User: The target is a dUTPase-like domain-containing protein from the barn swallow, Hirundo rustica rustica, possibly just one domain of it. The site is a stretch of strands bordered by loops and a short helix, and the binder is a 72-residue minibinder with two helices.

Target sequence: MEIYGDLLSRLAASTLGSAGVDVCTAESVVIDSDKIHKVPLDAFGPLGDGMSAFLMGRSSATIQGIMVHLGLIDADFSGQIHAMVSTPTPPLTIPKGTQIAQLVPFKSSVSRTEDRS

Starting binder: MDEDDEDDEDRYERIIEKFQRVFDDQKRQLRRIVRYLKEQGKEEDEEDIEALYDYLARQLDEQYDAFVMRYR

Structure prediction before any mutation:
Amino acid sequence: MEIYGDLLSRLAASTLGSAGVDVCTAESVVIDSDKIHKVPLDAFGPLGDGMSAFLMGRSSATIQGIMVHLGLIDADFSGQIHAMVSTPTPPLTIPKGTQIAQLVPFKSSVSRTEDRS
Amino acid sequence: MDEDDEDDEDRYERIIEKFQRVFDDQKRQLRRIVRYLKEQGKEEDEEDIEALYDYLARQLDEQYDAFVMRYR
Repeated sequence: MEIYGDLLSRLAASTLGSAGVDVCTAESVVIDSDKIHKVPLDAFGPLGDGMSAFLMGRSSATIQGIMVHLGLIDADFSGQIHAMVSTPTPPLTIPKGTQIAQLVPFKSSVSRTEDRS
Repeated sequence: MDEDDEDDEDRYERIIEKFQRVFDDQKRQLRRIVRYLKEQGKEEDEEDIEALYDYLARQLDEQYDAFVMRYR
């Protein structure tokens, strides 16, 4: 049972992207200043079938002082997905495997790269 | 005079303002991207795109509210 396959099934049947897919930190990180830190996640692009996604935070993580900045993952992005994270209360340690963000995939005929020209 | 509490209160206020500006900017960016998607997409997809926007905007609002309530 693949997470990507289940996600694609939900979006292939509808463009309603109404549920996010939880993603976790891929390693333990320390946010030791009020600057934005890149935090690697346990998800990789491409998402499949030309899907793009918004990467955004979760209220449960935000309450802990983990602010995830909105990002856009293009359909042709290849590589490990990173979250841009800050905290109002440094220092903050985020253990490996913490659900700090969600991917909200959507099918977009417009987000395709110029490589399709 | 132990006024260190006042300094901490000012620090929290600045932190909250910084995140408020970030959330406002992200919400504005989300609106611009969604409008672009609606203009480039099919008319039949408009309700789906609007539902996506509503969901994402509510998520941002909930994160902002949780943040402000936690740190006030």

What kind of evidence is there?

Model: All structures and binding outcomes here come from computation, not measurement. Each variant is compared with the working design, the best binder up to that point.

User: What do the binder mutations Tyr55Val and Phe67Tyr do?

Model: Tyr55 lies against target Ser18 and Val104 and hydrogen-bonds to Gln102, while Phe67 meets target Thr62 and Pro88. The variant comes out behind in the prediction and is dropped. The binder shifts, with Val55 only grazing target Leu11 and Tyr67 trading Pro88 for Ile63. Valine may be too short for the tyrosine's old contacts, though either mutation could be responsible.

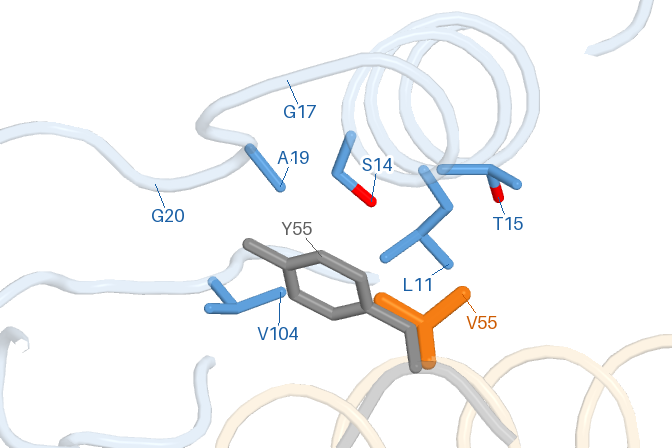
Tyr55Val near target Leu11, Ala19 and Val104, with the old side chain gray, the new one orange and target residues blue. Throughout, dashed lines are the polar contacts of just the one model drawn; the text goes by what most predictions agree on, which may be fewer bonds.

User: How about Val22His with Tyr36Arg?

Model: In the first helix, Val22 touches target Met67 and His69, and Tyr36 touches target Val110. This variant is predicted to bind far more tightly and becomes the working design. His22 keeps the same neighbours, and Arg36 just brushes target Leu72. The binder repositions, bringing its Ile15, Phe19 and Gln29 against target Thr89, Thr62 and Leu70, respectively. That new seating may explain the gain, but neither mutation is tested alone.

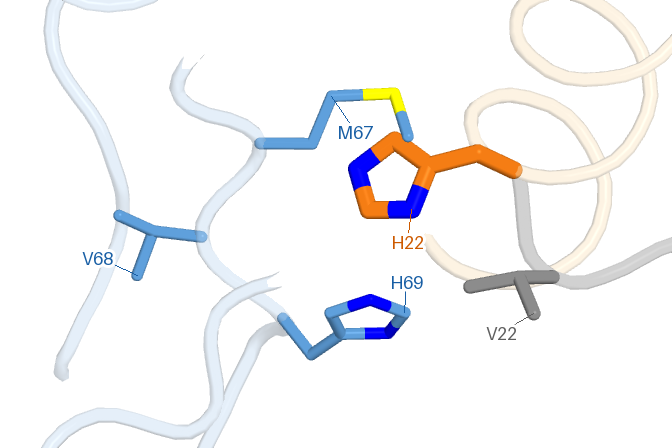
Val22His beside target Met67, Val68 and His69.

User: And Met1Ser with Glu43Ile?

Model: Both are loop residues without a lasting target contact. The variant is superior by the score, so both mutations carry forward. Ser1 stays free, but Ile43 settles against target Phe106. Binder Lys42 also gains a salt bridge to target Asp74 and a backbone hydrogen bond with Ser109. A hydrophobic side chain probably suits the phenyl ring better than a charged one, helping anchor the loop.

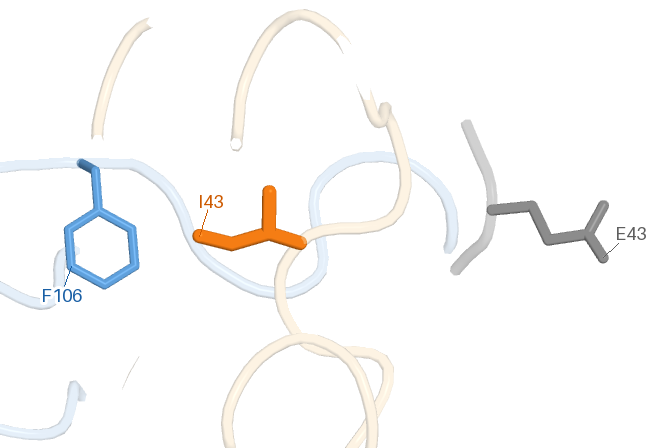
Glu43Ile by target Phe106, with the old binder overlaid on the new pose.

User: What happens with Val34Asn and Ile43Leu?

Model: Val34 only skims target Phe54, and Ile43 rests on target Phe106. The pair comes out far behind in the prediction and is discarded. Both new residues keep those contacts, so the interface offers no explanation. Asparagine's low helix propensity is one possibility.

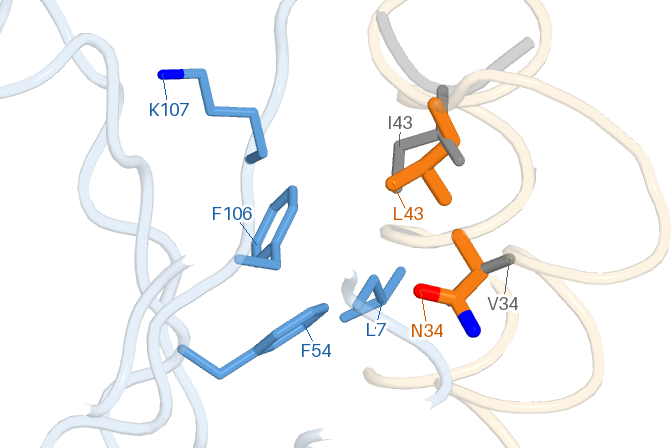
Val34Asn and Ile43Leu near target Phe54 and Phe106, with the old binder overlaid on the new pose.

User: What about Leu30Tyr and Leu56Asn?

Model: Leu30 contacts target Phe54 and Leu70, and Leu56, on the second helix, covers target Phe54, Met56 and Val104. Predicted binding is much weaker, and the leucines stay. Tyr30 retains its partners, but Asn56 reaches only Met56. A polar amide on this hydrophobic patch is the likely cost, although tyrosine's bulk may contribute.

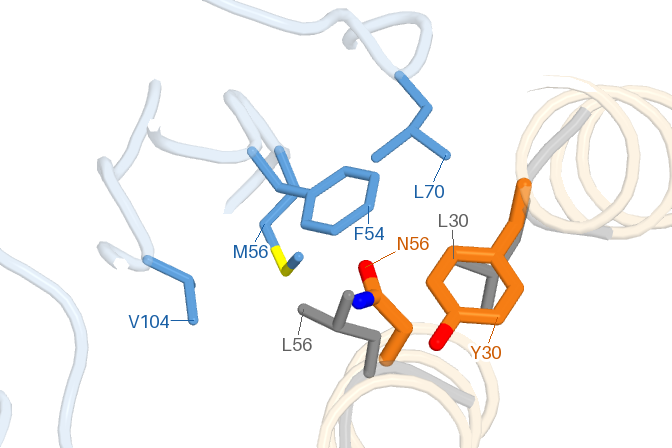
Leu30Tyr and Leu56Asn among target Phe54, Met56, Leu70 and Val104.

User: How do Gly41Trp and Tyr55Trp fare?

Model: Gly41, in the loop, lightly touches target Ser109 and Arg112, while Tyr55 leans on target Val104. By the score this variant is markedly inferior, and it is set aside. Trp41 meets target Phe106, Ser108 and Val110, and Trp55 meets target Leu8. However, the binder moves, losing the salt bridge to target Asp74 and its Leu30 contact with target Phe54. The large rings may gain their contacts by displacing more useful ones.

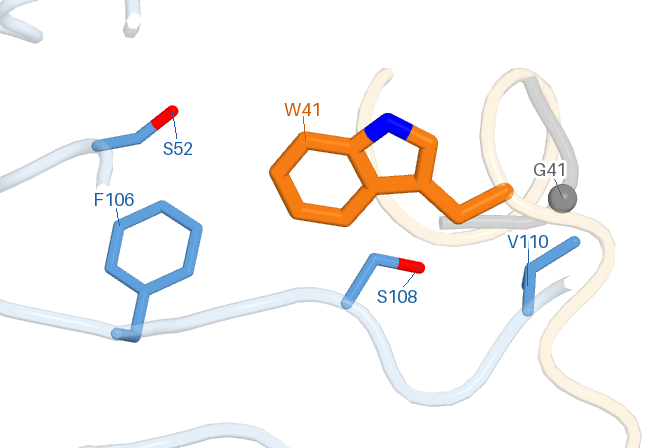
Gly41Trp near target Phe106, Ser108 and Val110, with the old binder overlaid on the new pose.

User: And Val34Gln with Glu44Tyr?

Model: Val34 skims target Phe54, and Glu44 grazes target Ser111. The variant is predicted to bind much more weakly and is not kept. Gln34 and Tyr44 remain marginal, near target Phe54 and Ser109, so contacts explain little. Both polar replacements of Val34 accompany large losses, hinting that its hydrophobicity matters, but neither is isolated.

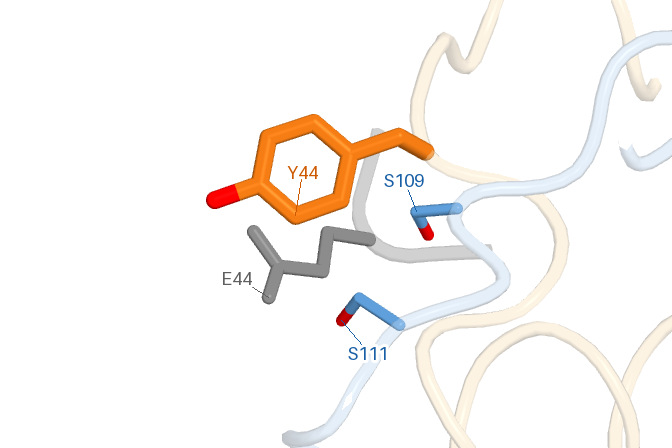
Glu44Tyr beside target Ser109 and Ser111.

User: What does Phe19Val do alone?

Model: Phe19 sits against target Thr62, Met67 and Pro88. The variant comes out ahead in the prediction and becomes the working design. Val19 gives up Thr62 but keeps the others, while binder Phe23 and Phe67 both gain contact with target Met67. The smaller side chain probably makes room for those rings to close around the methionine.

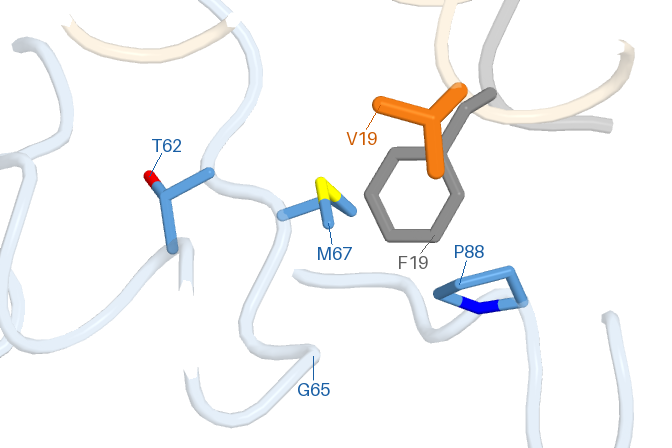
Phe19Val among target Thr62, Met67 and Pro88.

User: What about Tyr55Arg?

Model: Tyr55 now contacts target Ala19 and Val104 and hydrogen-bonds to the Gly20 backbone. The prediction is about level, so tyrosine stays. Arg55 lies against target Ser18 instead, and binder Gln59 gains a hydrogen bond to target Gln102, perhaps offsetting the lost contacts.

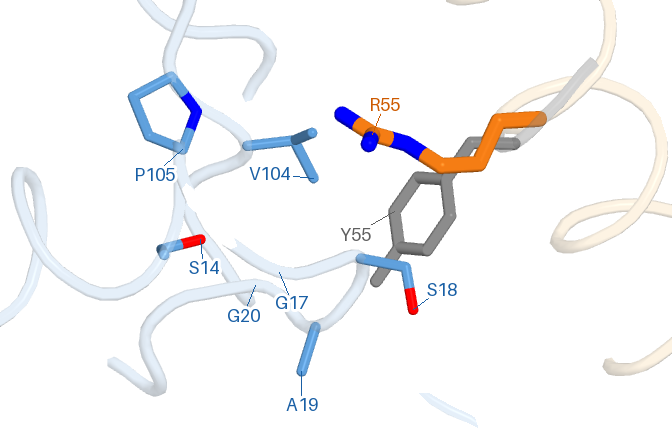
Tyr55Arg near target Ser18, Ala19, Gly20 and Val104.

User: How about Lys42Ile with Gln63His?

Model: Lys42 holds target Asp74 and Ser109. Gln63 nestles against target Gly57, Arg58 and Thr62, hydrogen-bonding to the Gly57 backbone and to Thr62. The score hardly moves, and neither mutation is adopted. Ile42 loses the salt bridge but touches target Ser108 and keeps the backbone bond with Ser109. His63 bonds to the backbone of target Ser59, suggesting that another polar group can serve here.

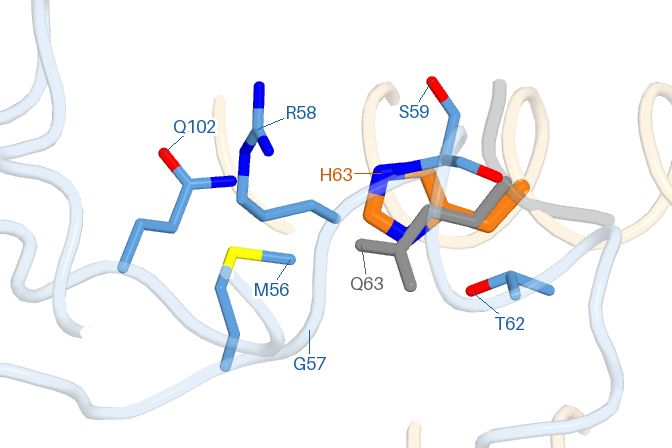
Gln63His beside target Gly57, Arg58, Ser59 and Thr62.

User: And Gln63His paired with Gln59Glu?

Model: Gln59 rests on target Met56, and Gln63 bonds to target Gly57 and Thr62. Predicted binding is essentially unchanged, as is the working design. Glu59, similar in shape to glutamine, still touches Met56, and His63 again finds the backbone of target Ser59, which probably compensates for the old bonds.

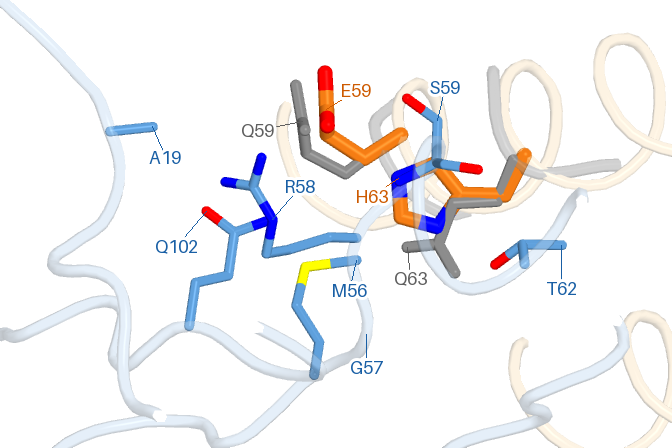
Gln59Glu and Gln63His near target Met56, Gly57, Ser59 and Thr62.

User: What if Tyr55Arg and Gln59Glu come together?

Model: Tyr55 engages target Ala19, Gly20 and Val104, and Gln59 touches target Met56. The variant ties with the working design by the score and is left aside. Arg55 hydrogen-bonds to the backbone of target Ser18, and Glu59 to target Gln102. These polar contacts may balance the lost packing.

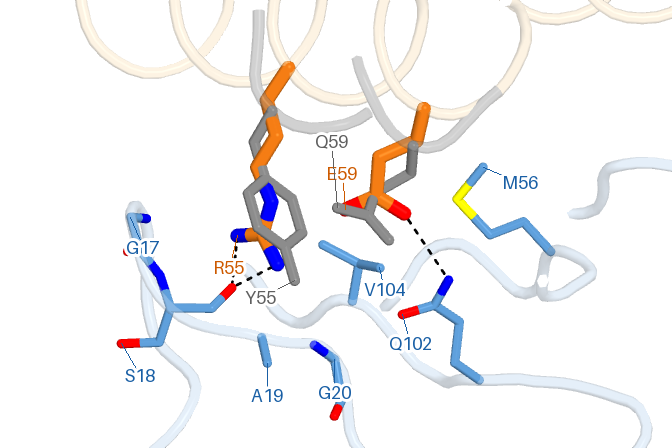
Tyr55Arg and Gln59Glu near target Ser18, Met56 and Gln102.

User: What do Lys18Leu and Gln40Glu change?

Model: Lys18 touches target Pro88, while Gln40 has no persistent partner. The prediction stays about even, so neither carries forward. Leu18 also meets Pro88, and Glu40 remains free. The carbon chain of lysine presumably serves the proline as well as leucine does.

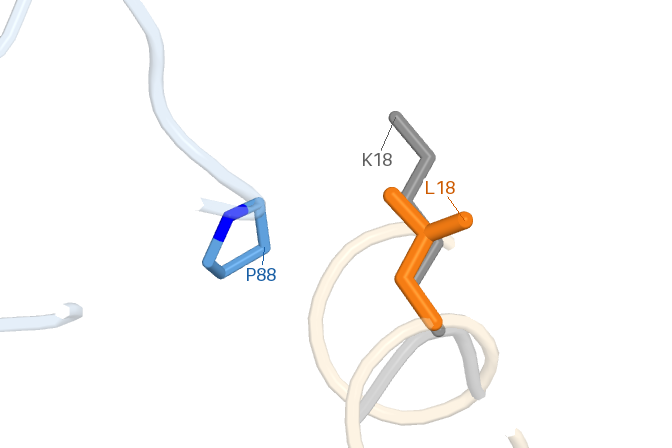
Lys18Leu beside target Pro88.

User: And Gln26Met with Arg70Lys?

Model: Gln26 touches target His69 and hydrogen-bonds to the Leu70 backbone, while Arg70 leans on target Ile63. The variant is predicted to bind about as tightly and is passed over. Met26 replaces the bond with packing against Leu70, and Lys70 adds a bond to the Ile63 backbone. The salt bridge to target Asp74 disappears, so gains and losses may cancel.

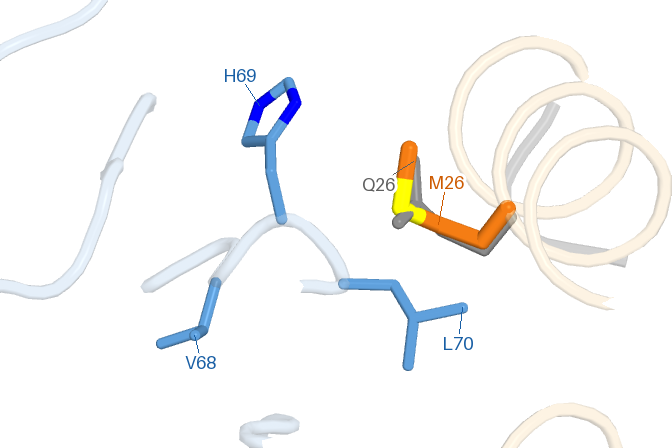
Gln26Met near target Val68, His69 and Leu70.

User: How do Asp48Ala and Gln63Asn fare?

Model: Asp48 has no regular target contact, and Gln63 bonds to target Gly57 and Thr62. The score is similar, and the working design stands. Ala48 stays free, while Asn63 bonds to the backbones of target Gly57 and Ser59. The shorter amide evidently still reaches suitable partners.

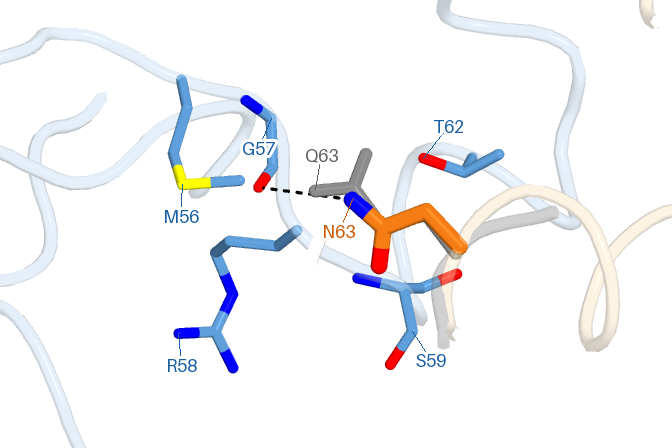
Gln63Asn among target Gly57, Ser59 and Thr62.

User: What about Gln29His with Glu62Lys?

Model: Gln29 lies against target Leu70, and Glu62 just brushes target Ser59. The variant comes out level in the prediction and is not retained. His29 hydrogen-bonds to the Leu70 backbone, and Lys62 remains peripheral, which may be why reversing its charge matters little.

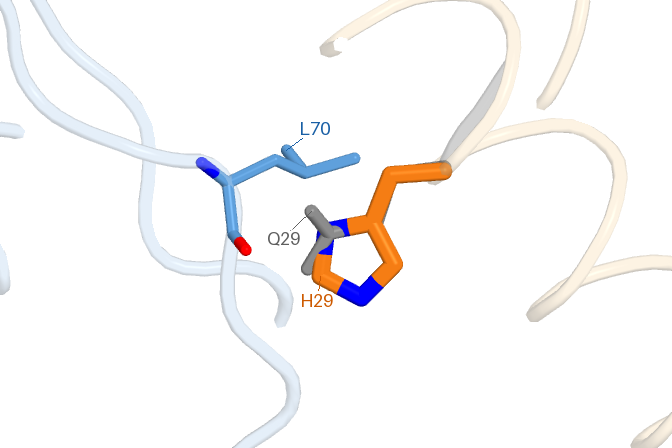
Gln29His beside target Leu70.

User: Which design is best overall?

Model: It is the one carrying Met1Ser, Phe19Val, Val22His, Tyr36Arg and Glu43Ile. It is predicted to bind far more tightly than the start, and its interface is modelled with confidence.

Final binder: SDEDDEDDEDRYERIIEKVQRHFDDQKRQLRRIVRRLKEQGKIEDEEDIEALYDYLARQLDEQYDAFVMRYR

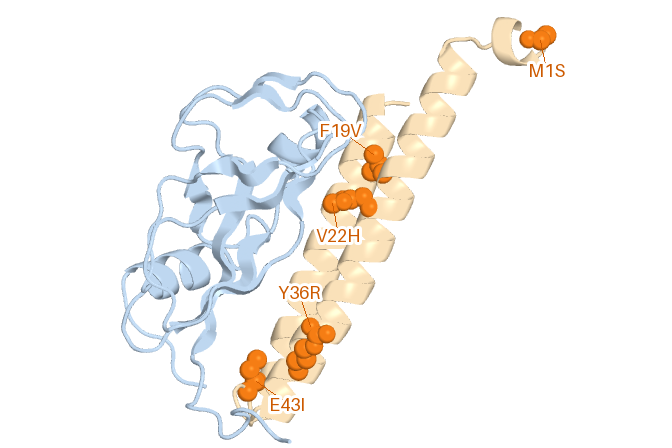
The final complex, with the target pale blue, the binder pale orange and the mutated side chains as orange spheres.

User: What does this target want from a binder?

Model: The predictions favor hydrophobic cover over target Phe54, Met56, Leu70, Val104 and Phe106, supplied by binder Leu30, Ile33, Leu37, Leu52, Leu56 and Leu60, with Ile43 contributing from the loop. Around target Met67, they favor a small hydrophobic residue at binder position 19 alongside Phe23 and Phe67. His22 lies nearby, though its benefit cannot be separated from that of Arg36.

The polar contacts look more flexible. Binder position 63 accepts glutamine, histidine or asparagine, each bonding to the target backbone. Position 55 accepts tyrosine or arginine, and the salt bridge from Lys42 appears dispensable.

On the binder, the predictions argue against polar residues at 34 and 56, valine or tryptophan at 55, and tryptophan at 41. Each of these appears only with a second mutation, so the cautions are inferences.